Side-chain choices in a minibinder against RTX toxin-activating lysine-acyltransferase

The target is an RTX toxin-activating lysine-acyltransferase, an enzyme that activates bacterial toxins by attaching fatty acyl chains to their lysines.

Its sequence, which may represent a single domain: MNSSNQNLIQIIAPNIYQDTAWNESEVLGYTMWLWNRNPNYRNAAISSALEALLPIIKSKNFILLIKNNRPLGYLNWAYLNKEEEWQYLNKMKSYLNFVQCNEKDETKRLWLLSFFCPFGLNEVLLMKSICKKVLKNNLCFFGYHKSKAKPVIKTVQC

The starting design, a helical minibinder of 65 residues: DDEFNDEELTEERIGQILLFMLFDFDGLEEDYLKLHKEGKTDREILRILRKKYFKSPEEFKKFFN

Modelled complex:
Amino acid sequence: MNSSNQNLIQIIAPNIYQDTAWNESEVLGYTMWLWNRNPNYRNAAISSALEALLPIIKSKNFILLIKNNRPLGYLNWAYLNKEEEWQYLNKMKSYLNFVQCNEKDETKRLWLLSFFCPFGLNEVLLMKSICKKVLKNNLCFFGYHKSKAKPVIKTVQC
Amino acid sequence: DDEFNDEELTEERIGQILLFMLFDFDGLEEDYLKLHKEGKTDREILRILRKKYFKSPEEFKKFFN
Repeated sequence: MNSSNQNLIQIIAPNIYQDTAWNESEVLGYTMWLWNRNPNYRNAAISSALEALLPIIKSKNFILLIKNNRPLGYLNWAYLNKEEEWQYLNKMKSYLNFVQCNEKDETKRLWLLSFFCPFGLNEVLLMKSICKKVLKNNLCFFGYHKSKAKPVIKTVQC
Repeated sequence: DDEFNDEELTEERIGQILLFMLFDFDGLEEDYLKLHKEGKTDREILRILRKKYFKSPEEFKKFFN
């Protein structure tokens, strides 16, 4: 770890870097700071924020990126089988049901569920590079909504 | 000659569009980082890269609909 640089990068990813100390309350604080930066999220009720964020934190299947003591973004993943993938893409169950799919096995694929970075594309690209480093050797699936059309399924080989 | 008006786009929407382009075009990450290092804003970068990756404003608009 470089202790004297002007661009200190901290990565919290408990299920990948299992020997690194971390704190749930601190992660919650950082993720709520990130929500505050996005107009669509800043006015959420505290209960709604906790319902969304605590399951992610408890799953430990997340990456939180902190740069120069400021949170830049987070992402999380789950392990979905074919039926769960279809249900996820068609919004047939609540988000919470998918966050709780924590078990890795050969019948399940790694799906990126949330990617939250309320800054510019430069920071998104840093998040992407960190994701590829942390999840190295994984084929990751994700969907995103371009407009009102169906989600577009993408993959990234980390 | 290009008549596309991006002034109505929020900075958030510009970032989202660039992100979608990043996922769909293999060379976009390199192009973006070069222009960003030159000091260009995301709005300026979108103006440049839209012209590089799309033949017309109509083609560009269809990319997100």

The site on the target has two parts. A helix presents hydrophobic Leu121, Val124 and Leu125 alongside polar Asn122 and Lys128, with Phe119 and Gly120 in the preceding loop. A region of strands and loop offers the rings of Phe142 and Tyr144, the positive charges of Lys146 and Lys154, and Ser147.

At the start, the binder's first helix meets the strand region through Phe20, Phe23 and Asp24. Its Leu22 joins Glu29, Tyr32, Leu33 and His36 of the second helix in facing the target's helix.

Each step makes replacements in the incumbent, the best binder so far; residues numbered above 65 always belong to the target. All structures, and all verdicts on whether binding rises, falls or holds, come from computation rather than measurement.

1. What happens with valine in place of Gly15 and tyrosine in place of Phe20, both in the first helix? The pair ranks far better and becomes the incumbent. Glycine has no lasting contact, whereas valine rests on the target's Gly120 and Leu121, plausibly covering exposed hydrophobic surface. Tyr20 keeps the old packing against Tyr144 and Lys146 and adds a hydrogen bond from its backbone to Tyr144. The binder's Glu12 also gains a hydrogen bond to the target's Asn38. This step alone cannot divide the credit.

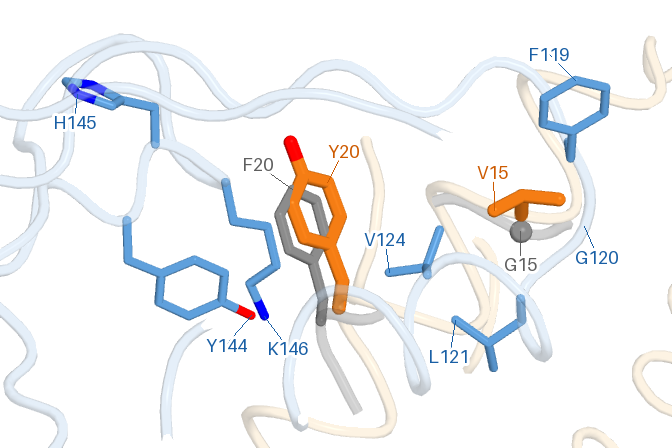
Valine in place of Gly15 and tyrosine in place of Phe20, with old side chains gray, new ones orange, and target residues, including Gly120, Leu121, Tyr144 and Lys146, blue. Each close-up shows one of several predicted models, with close polar atoms joined by dashes; the text follows the consensus of the predictions, so the two can differ.

2. How does isoleucine fare in place of Val15? It ranks far lower, so valine stays. Although only one carbon larger, isoleucine merely grazes Phe119, Gly120 and Leu121. The binder also loses hydrogen bonds from its Glu12 to the target's Asn38 and Asn40, and from its Asp42 to the Leu121 backbone. The fit here appears sensitive to size.

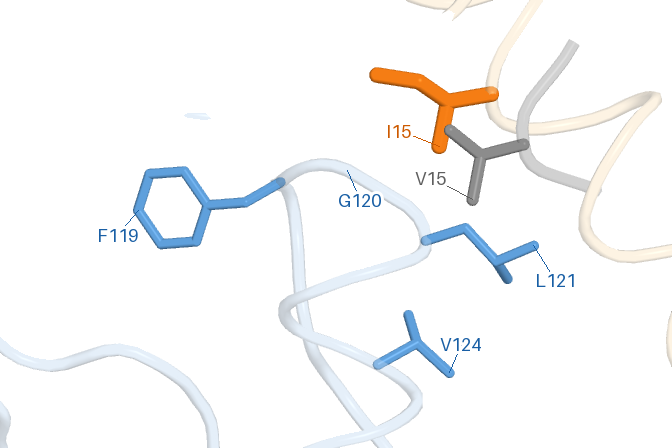
Isoleucine in place of Val15, beside target Phe119, Gly120 and Leu121.

3. What about phenylalanine in place of Val15, with methionine in place of Glu29? This ranks far worse, and the binder cannot be placed reliably on the target. The ring may be too bulky for valine's spot, while neutral methionine cannot keep glutamate's salt bridge to Lys128. Either could be responsible.

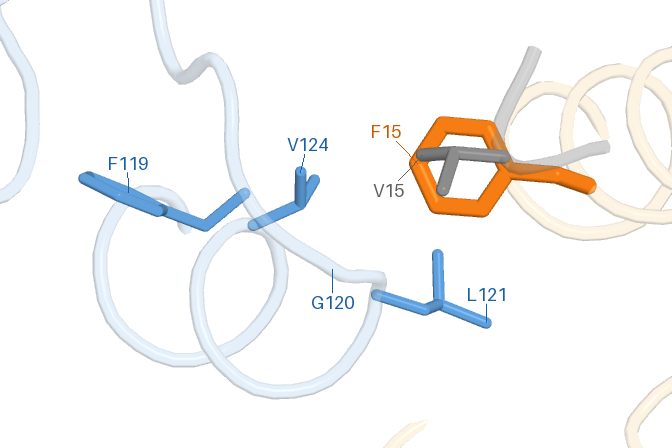
Phenylalanine in place of Val15, with target Gly120, Leu121 and Val124.

4. In the fourth helix, what does tryptophan do in place of Phe64? It is computed to be favorable and is carried forward. Neither ring has a persistent contact with the target at this stage, so the contacts do not explain the gain.

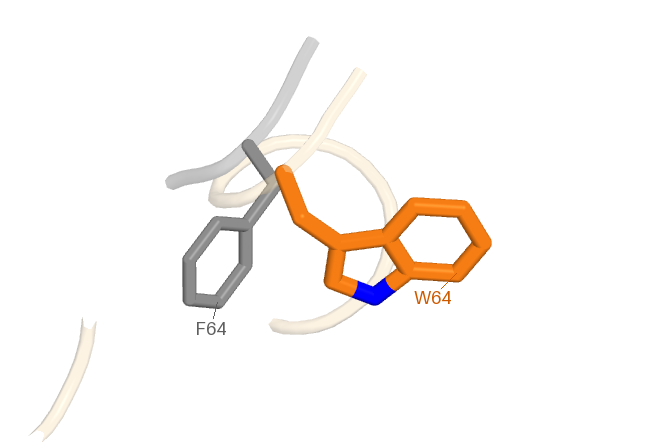
Tryptophan in place of Phe64, with no target residue near enough to draw.

5. What comes of lysines in place of both Leu33 and His36 in the second helix? The variant is predicted to bind far more weakly. Leu33 lies against Leu125 and His36 against Asn122, but the lysines hardly reach these partners. The binder's Tyr32 also lets go of Asn122, and its Val15 of Leu121. Flexible, charged chains seem ill suited to this partly hydrophobic face.

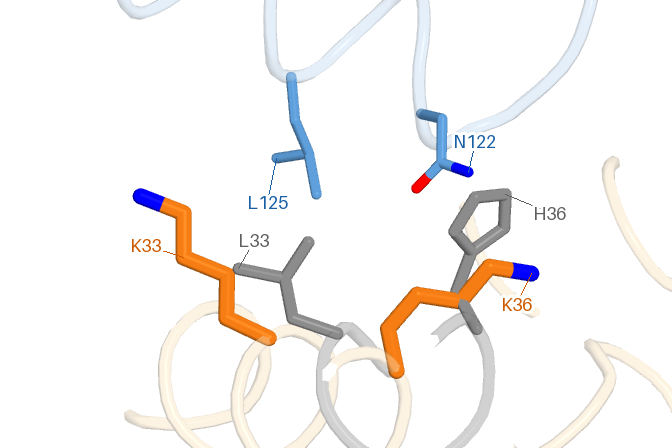
Lysines in place of Leu33 and His36, beside target Asn122 and Leu125.

6. And arginine alone in place of His36? It ranks far lower. Arginine still sits against Asn122, but Leu121 loses its packing with the binder's Val15 and Leu18 and its backbone hydrogen bond with Asp42. The longer, positive side chain may unsettle the surrounding fit.

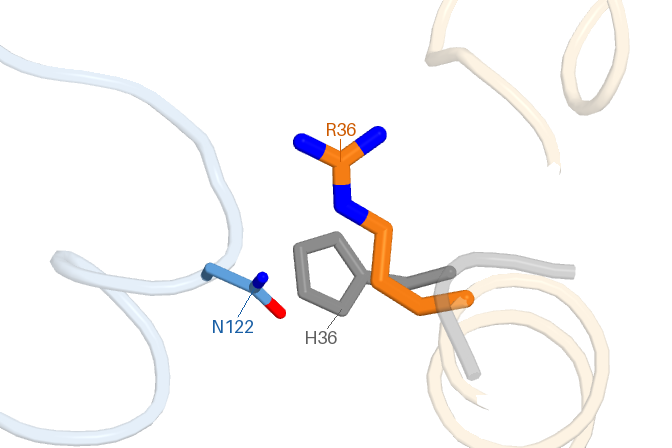
Arginine in place of His36, next to target Asn122.

7. How does the binder respond to isoleucine in place of Phe23 and glutamine in place of Asn65? It ranks higher, and both replacements join the incumbent. In the first helix, residue 23 keeps Tyr144 and trades Phe142 for Lys154, while the terminal residue only brushes Ser147 in either form. Isoleucine may suit the strand surface better, but it is not tested alone. The gain comes even though the binder's Val15 loses Leu121 and its Phe63 loses a backbone hydrogen bond to Lys146.

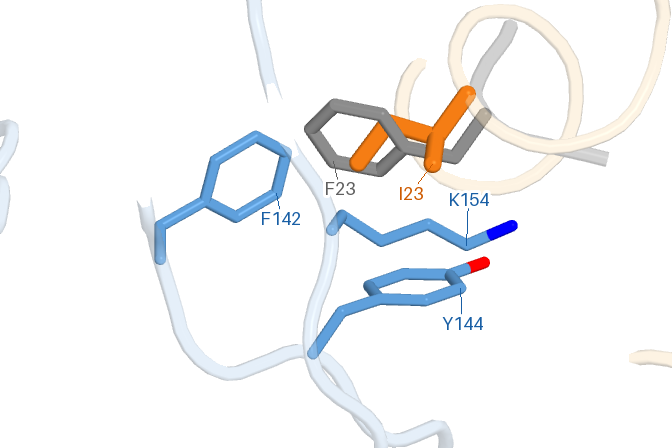
Isoleucine in place of Phe23, among target Phe142, Tyr144 and Lys154.

8. What follows from putting phenylalanine back in place of Tyr20? It ranks about the same, and the incumbent keeps tyrosine. Both residues lie against Tyr144 and Lys146 and make the backbone hydrogen bond to Tyr144. The hydroxyl therefore looks dispensable, which suggests that valine supplies much of the gain in step 1.

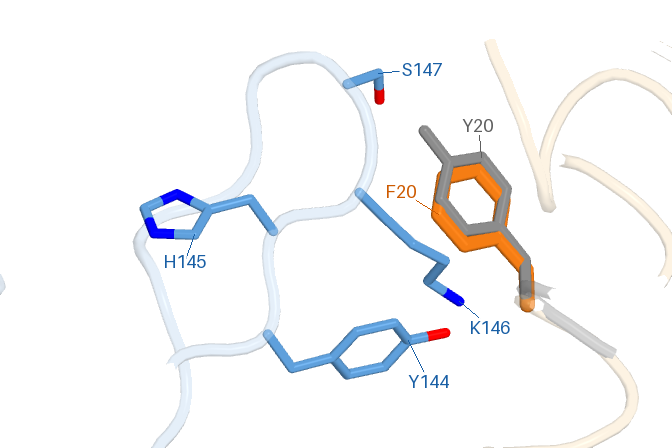
Phenylalanine in place of Tyr20, beside target Tyr144 and Lys146.

9. What of tryptophan in place of Tyr20, together with asparagine in place of Asp42 in the third helix? The pair is computed to be strongly unfavorable. Tryptophan preserves tyrosine's contacts, but asparagine drops the hydrogen bond to the Leu121 backbone, perhaps because an amide is a weaker acceptor than a carboxylate. The binder's Val15 and Tyr32 also part from Gly120 and Asn122, respectively. New packing against Val124 and Phe142 does not compensate, and neither replacement can be blamed alone.

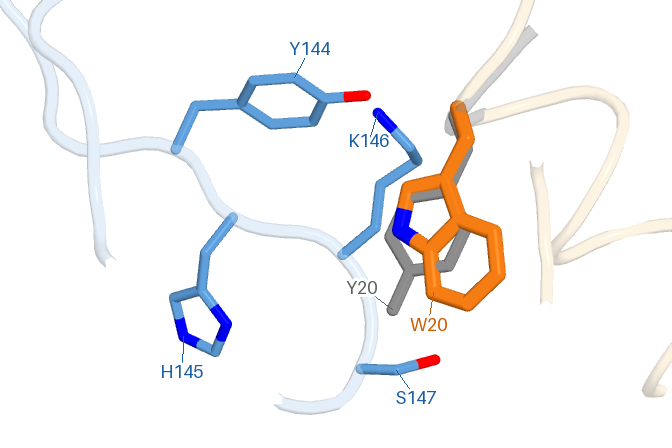
Tryptophan in place of Tyr20, with target Tyr144, His145 and Lys146.

10. Where does alanine in place of Ile23 leave the design? It ranks far worse. Alanine still touches Tyr144 but no longer reaches Lys154, and the binder's Tyr20 exchanges its backbone hydrogen bond to Tyr144 for a bond to the Ser147 backbone. A methyl group is probably too small to cover this surface.

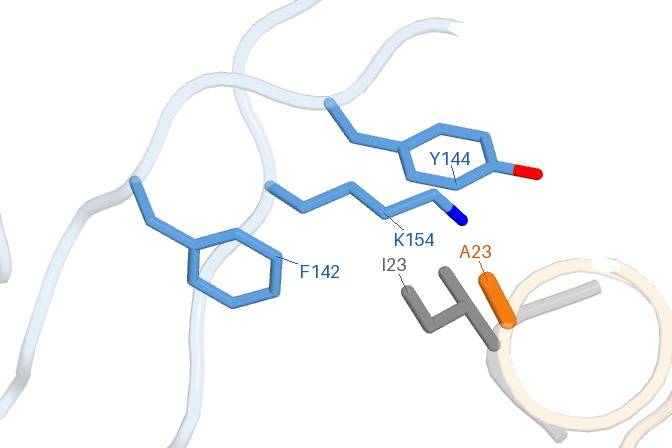
Alanine in place of Ile23, near target Phe142, Tyr144 and Lys154.

11. What do tryptophans do in place of Asp24 and Leu28? They rank far lower, with no dependable model of the complex. Asp24 rests on Tyr144, hydrogen-bonds to it and forms a salt bridge with Lys146, while Leu28, in the second helix, only skims Leu121. The lost charge, the added bulk or both could account for the result.

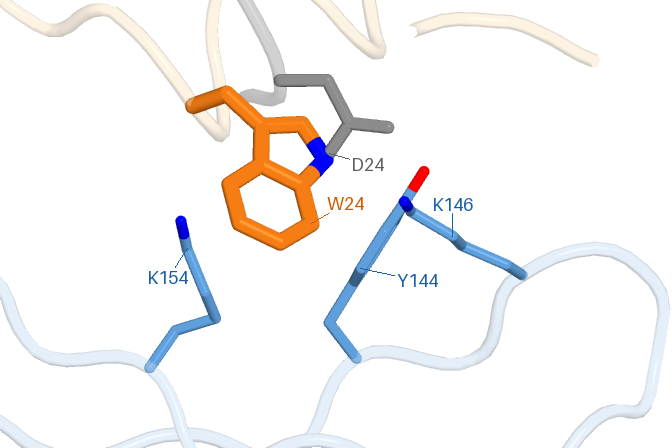
Tryptophan in place of Asp24, with target Tyr144, Lys146 and Lys154.

12. How about tryptophan in place of Leu18, in the first helix, with aspartate in place of His36? The variant ranks worse. Tryptophan meets Leu121 as leucine does, and aspartate swaps histidine's packing against Asn122 for a hydrogen bond. The binder's Leu19 gains Phe115 and Val124 and its Ile23 gains Phe142, while Val15 loses Gly120. Added contacts need not mean a better fit, and these do not single out a cause.

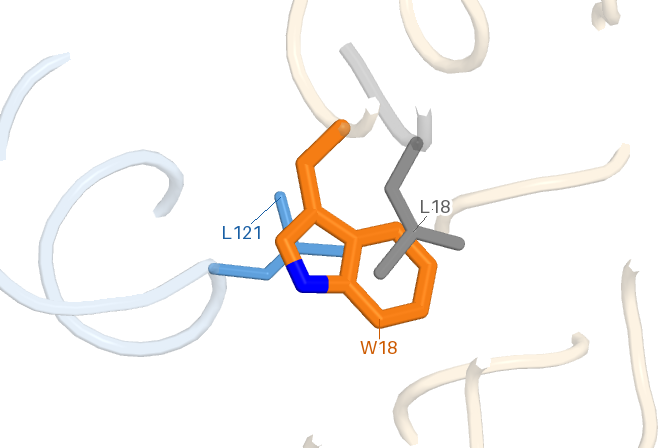
Tryptophan in place of Leu18, next to target Leu121.

13. What is the effect of valine in place of Leu19 and glutamate in place of Tyr32? Binding is predicted to be far weaker, and the binder's placement becomes uncertain. In the incumbent, Leu19 meets Leu121 from the first helix, while Tyr32 spans Leu121, Asn122 and Leu125 and hydrogen-bonds to the Asn122 backbone. Shortening one and making the other charged probably strips cover from the target's leucines.

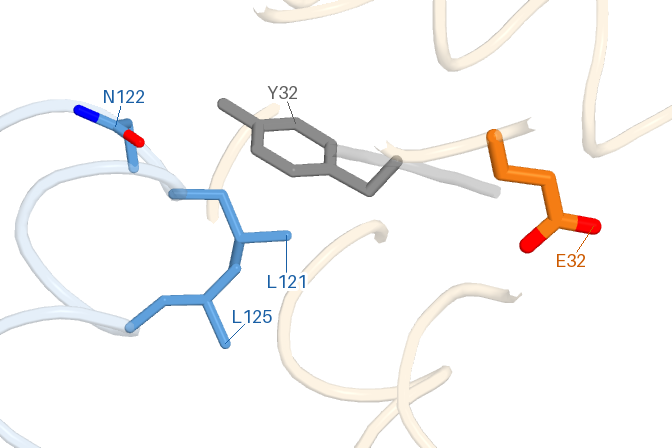
Glutamate in place of Tyr32, overlaid on the earlier design's pose, with target Leu121, Asn122 and Leu125.

14. And methionine in place of Ile23, with phenylalanine in place of Tyr32? This ranks far worse. Methionine keeps isoleucine's partners, adding Phe142 and a backbone hydrogen bond to Lys154. Phenylalanine keeps tyrosine's packing but has no hydroxyl to offer the Asn122 backbone, and the binder's Leu18 and Asp42 both lose Leu121. The missing hydroxyl is a plausible cause, though methionine cannot be ruled out.

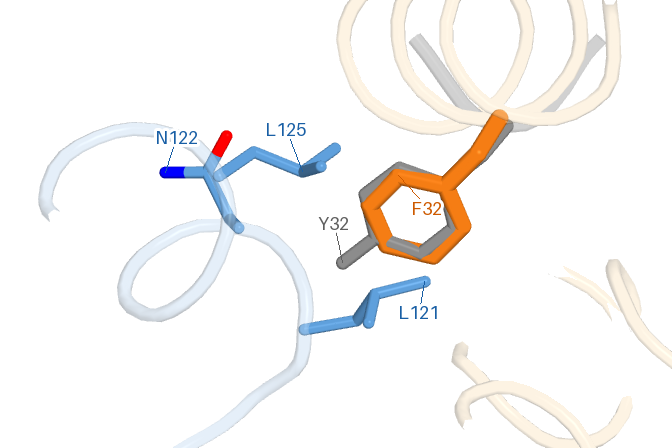
Phenylalanine in place of Tyr32, beside target Leu121, Asn122 and Leu125.

15. How does phenylalanine in place of Tyr20 fare alongside lysine in place of His36? The combination is computed to be highly unfavorable. Since phenylalanine alone is neutral in step 8, lysine is the likely cause. The contacts do not show why: residue 20 keeps its interactions, and lysine lies against Asn122 as histidine does.

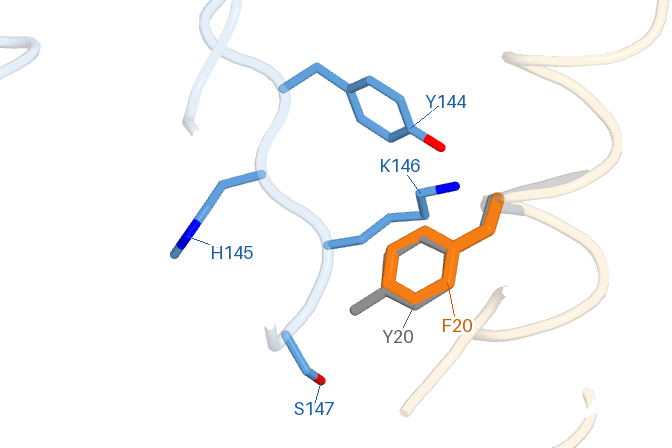
Phenylalanine in place of Tyr20, with target Tyr144, Lys146 and Ser147.

16. What does glutamine bring in place of His36? It ranks far lower. A hydrogen bond to Asn122 takes over from the ring's packing, while the binder's Tyr32 and Tyr20 lose their hydrogen bonds to Asn122 and Tyr144, and its Val15 leaves Gly120. An added salt bridge from Asp24 to Lys154 does not offset this. Because glutamine is neutral, the trouble at this position seems to go beyond charge to histidine's compact, flat shape.

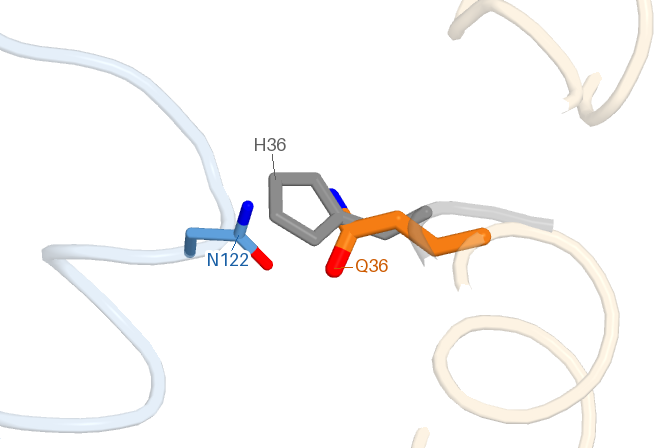
Glutamine in place of His36, next to target Asn122.

17. What happens with phenylalanine in place of Asp24? The variant is predicted to bind far more weakly, and no trustworthy bound arrangement emerges. A ring might lie against Tyr144, but it can supply neither aspartate's hydrogen bond there nor its salt bridge to Lys146. A small acid appears better matched to this lysine-flanked patch.

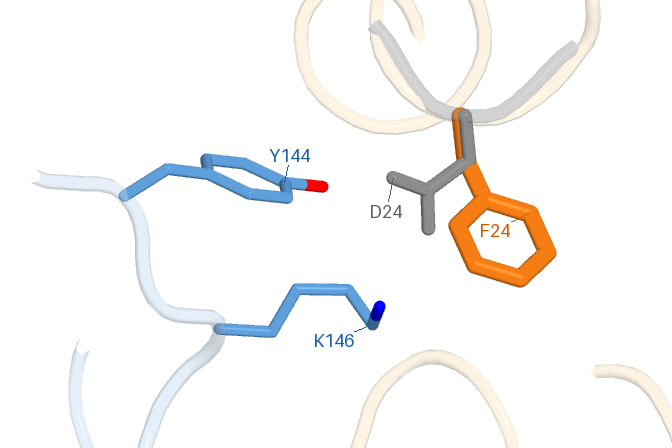
Phenylalanine in place of Asp24, superimposed on the earlier design's pose, with target Tyr144 and Lys146.

18. What about alanine in place of Leu19 and lysine in place of His36? The pair ranks far worse. Alanine only grazes Leu121 and Val124, lysine has no steady hold on Asn122, and the binder shifts. Its Val15 and Leu22 pick up Leu121, but Val15 loses Gly120 and Tyr20 comes away from Tyr144. Lysine is already suspect, so alanine's share is unclear.

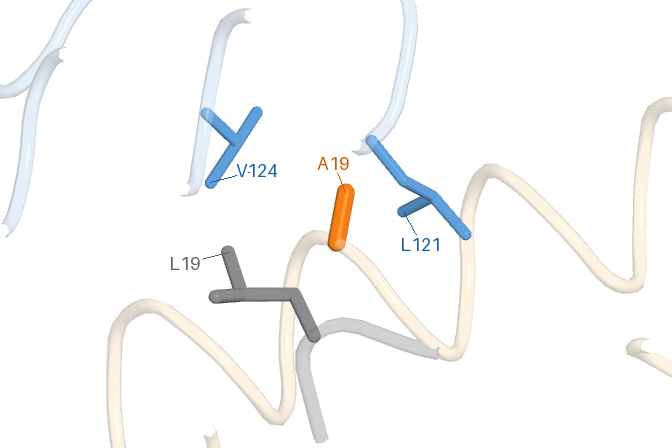
Alanine in place of Leu19, near target Leu121 and Val124.

The best design overall is the incumbent from step 7, which carries Val15, Tyr20, Ile23, Trp64 and Gln65. It ranks far better than the start, and its interface is modelled with confidence.

Its sequence: DDEFNDEELTEERIVQILLYMLIDFDGLEEDYLKLHKEGKTDREILRILRKKYFKSPEEFKKFWQ

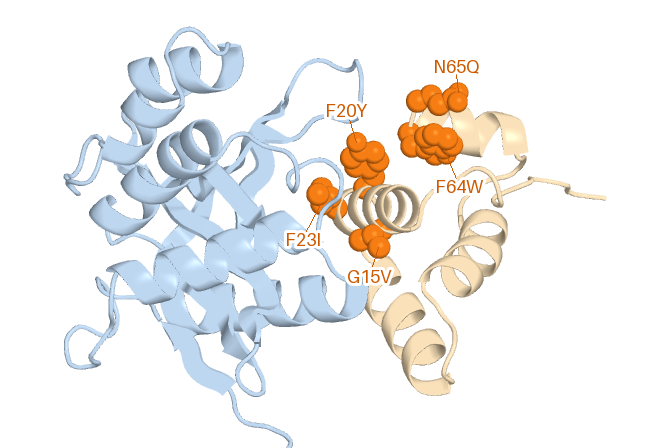
The whole final complex, with the target pale blue, the binder pale orange, and side chains that differ from the start as orange spheres.

What, then, does this target want? Around its helix, the predictions favor closely fitted hydrophobic side chains on the binder: Val15 at Gly120, Leu18 and Leu19 at Leu121, and Leu22 and Leu33 at Leu125. They also favor His36 against Asn122, Tyr32 and Asp42 hydrogen-bonded to the target's backbone, and Glu29 paired with Lys128. Single replacements support Val15 and His36; the others rest on paired replacements or, for Leu22, on the model alone.

At the strand region, the predictions favor tyrosine or phenylalanine at binder position 20, a substantial hydrophobic residue such as isoleucine at 23, and aspartate at 24. Tryptophan is preferred at 64 for unclear reasons, its only contact in the final model being a backbone hydrogen bond to Ser147. The predictions argue against enlarging Val15, cutting Ile23 down to alanine, putting a ring in place of Asp24, or exchanging His36 for a charged or flexible polar residue.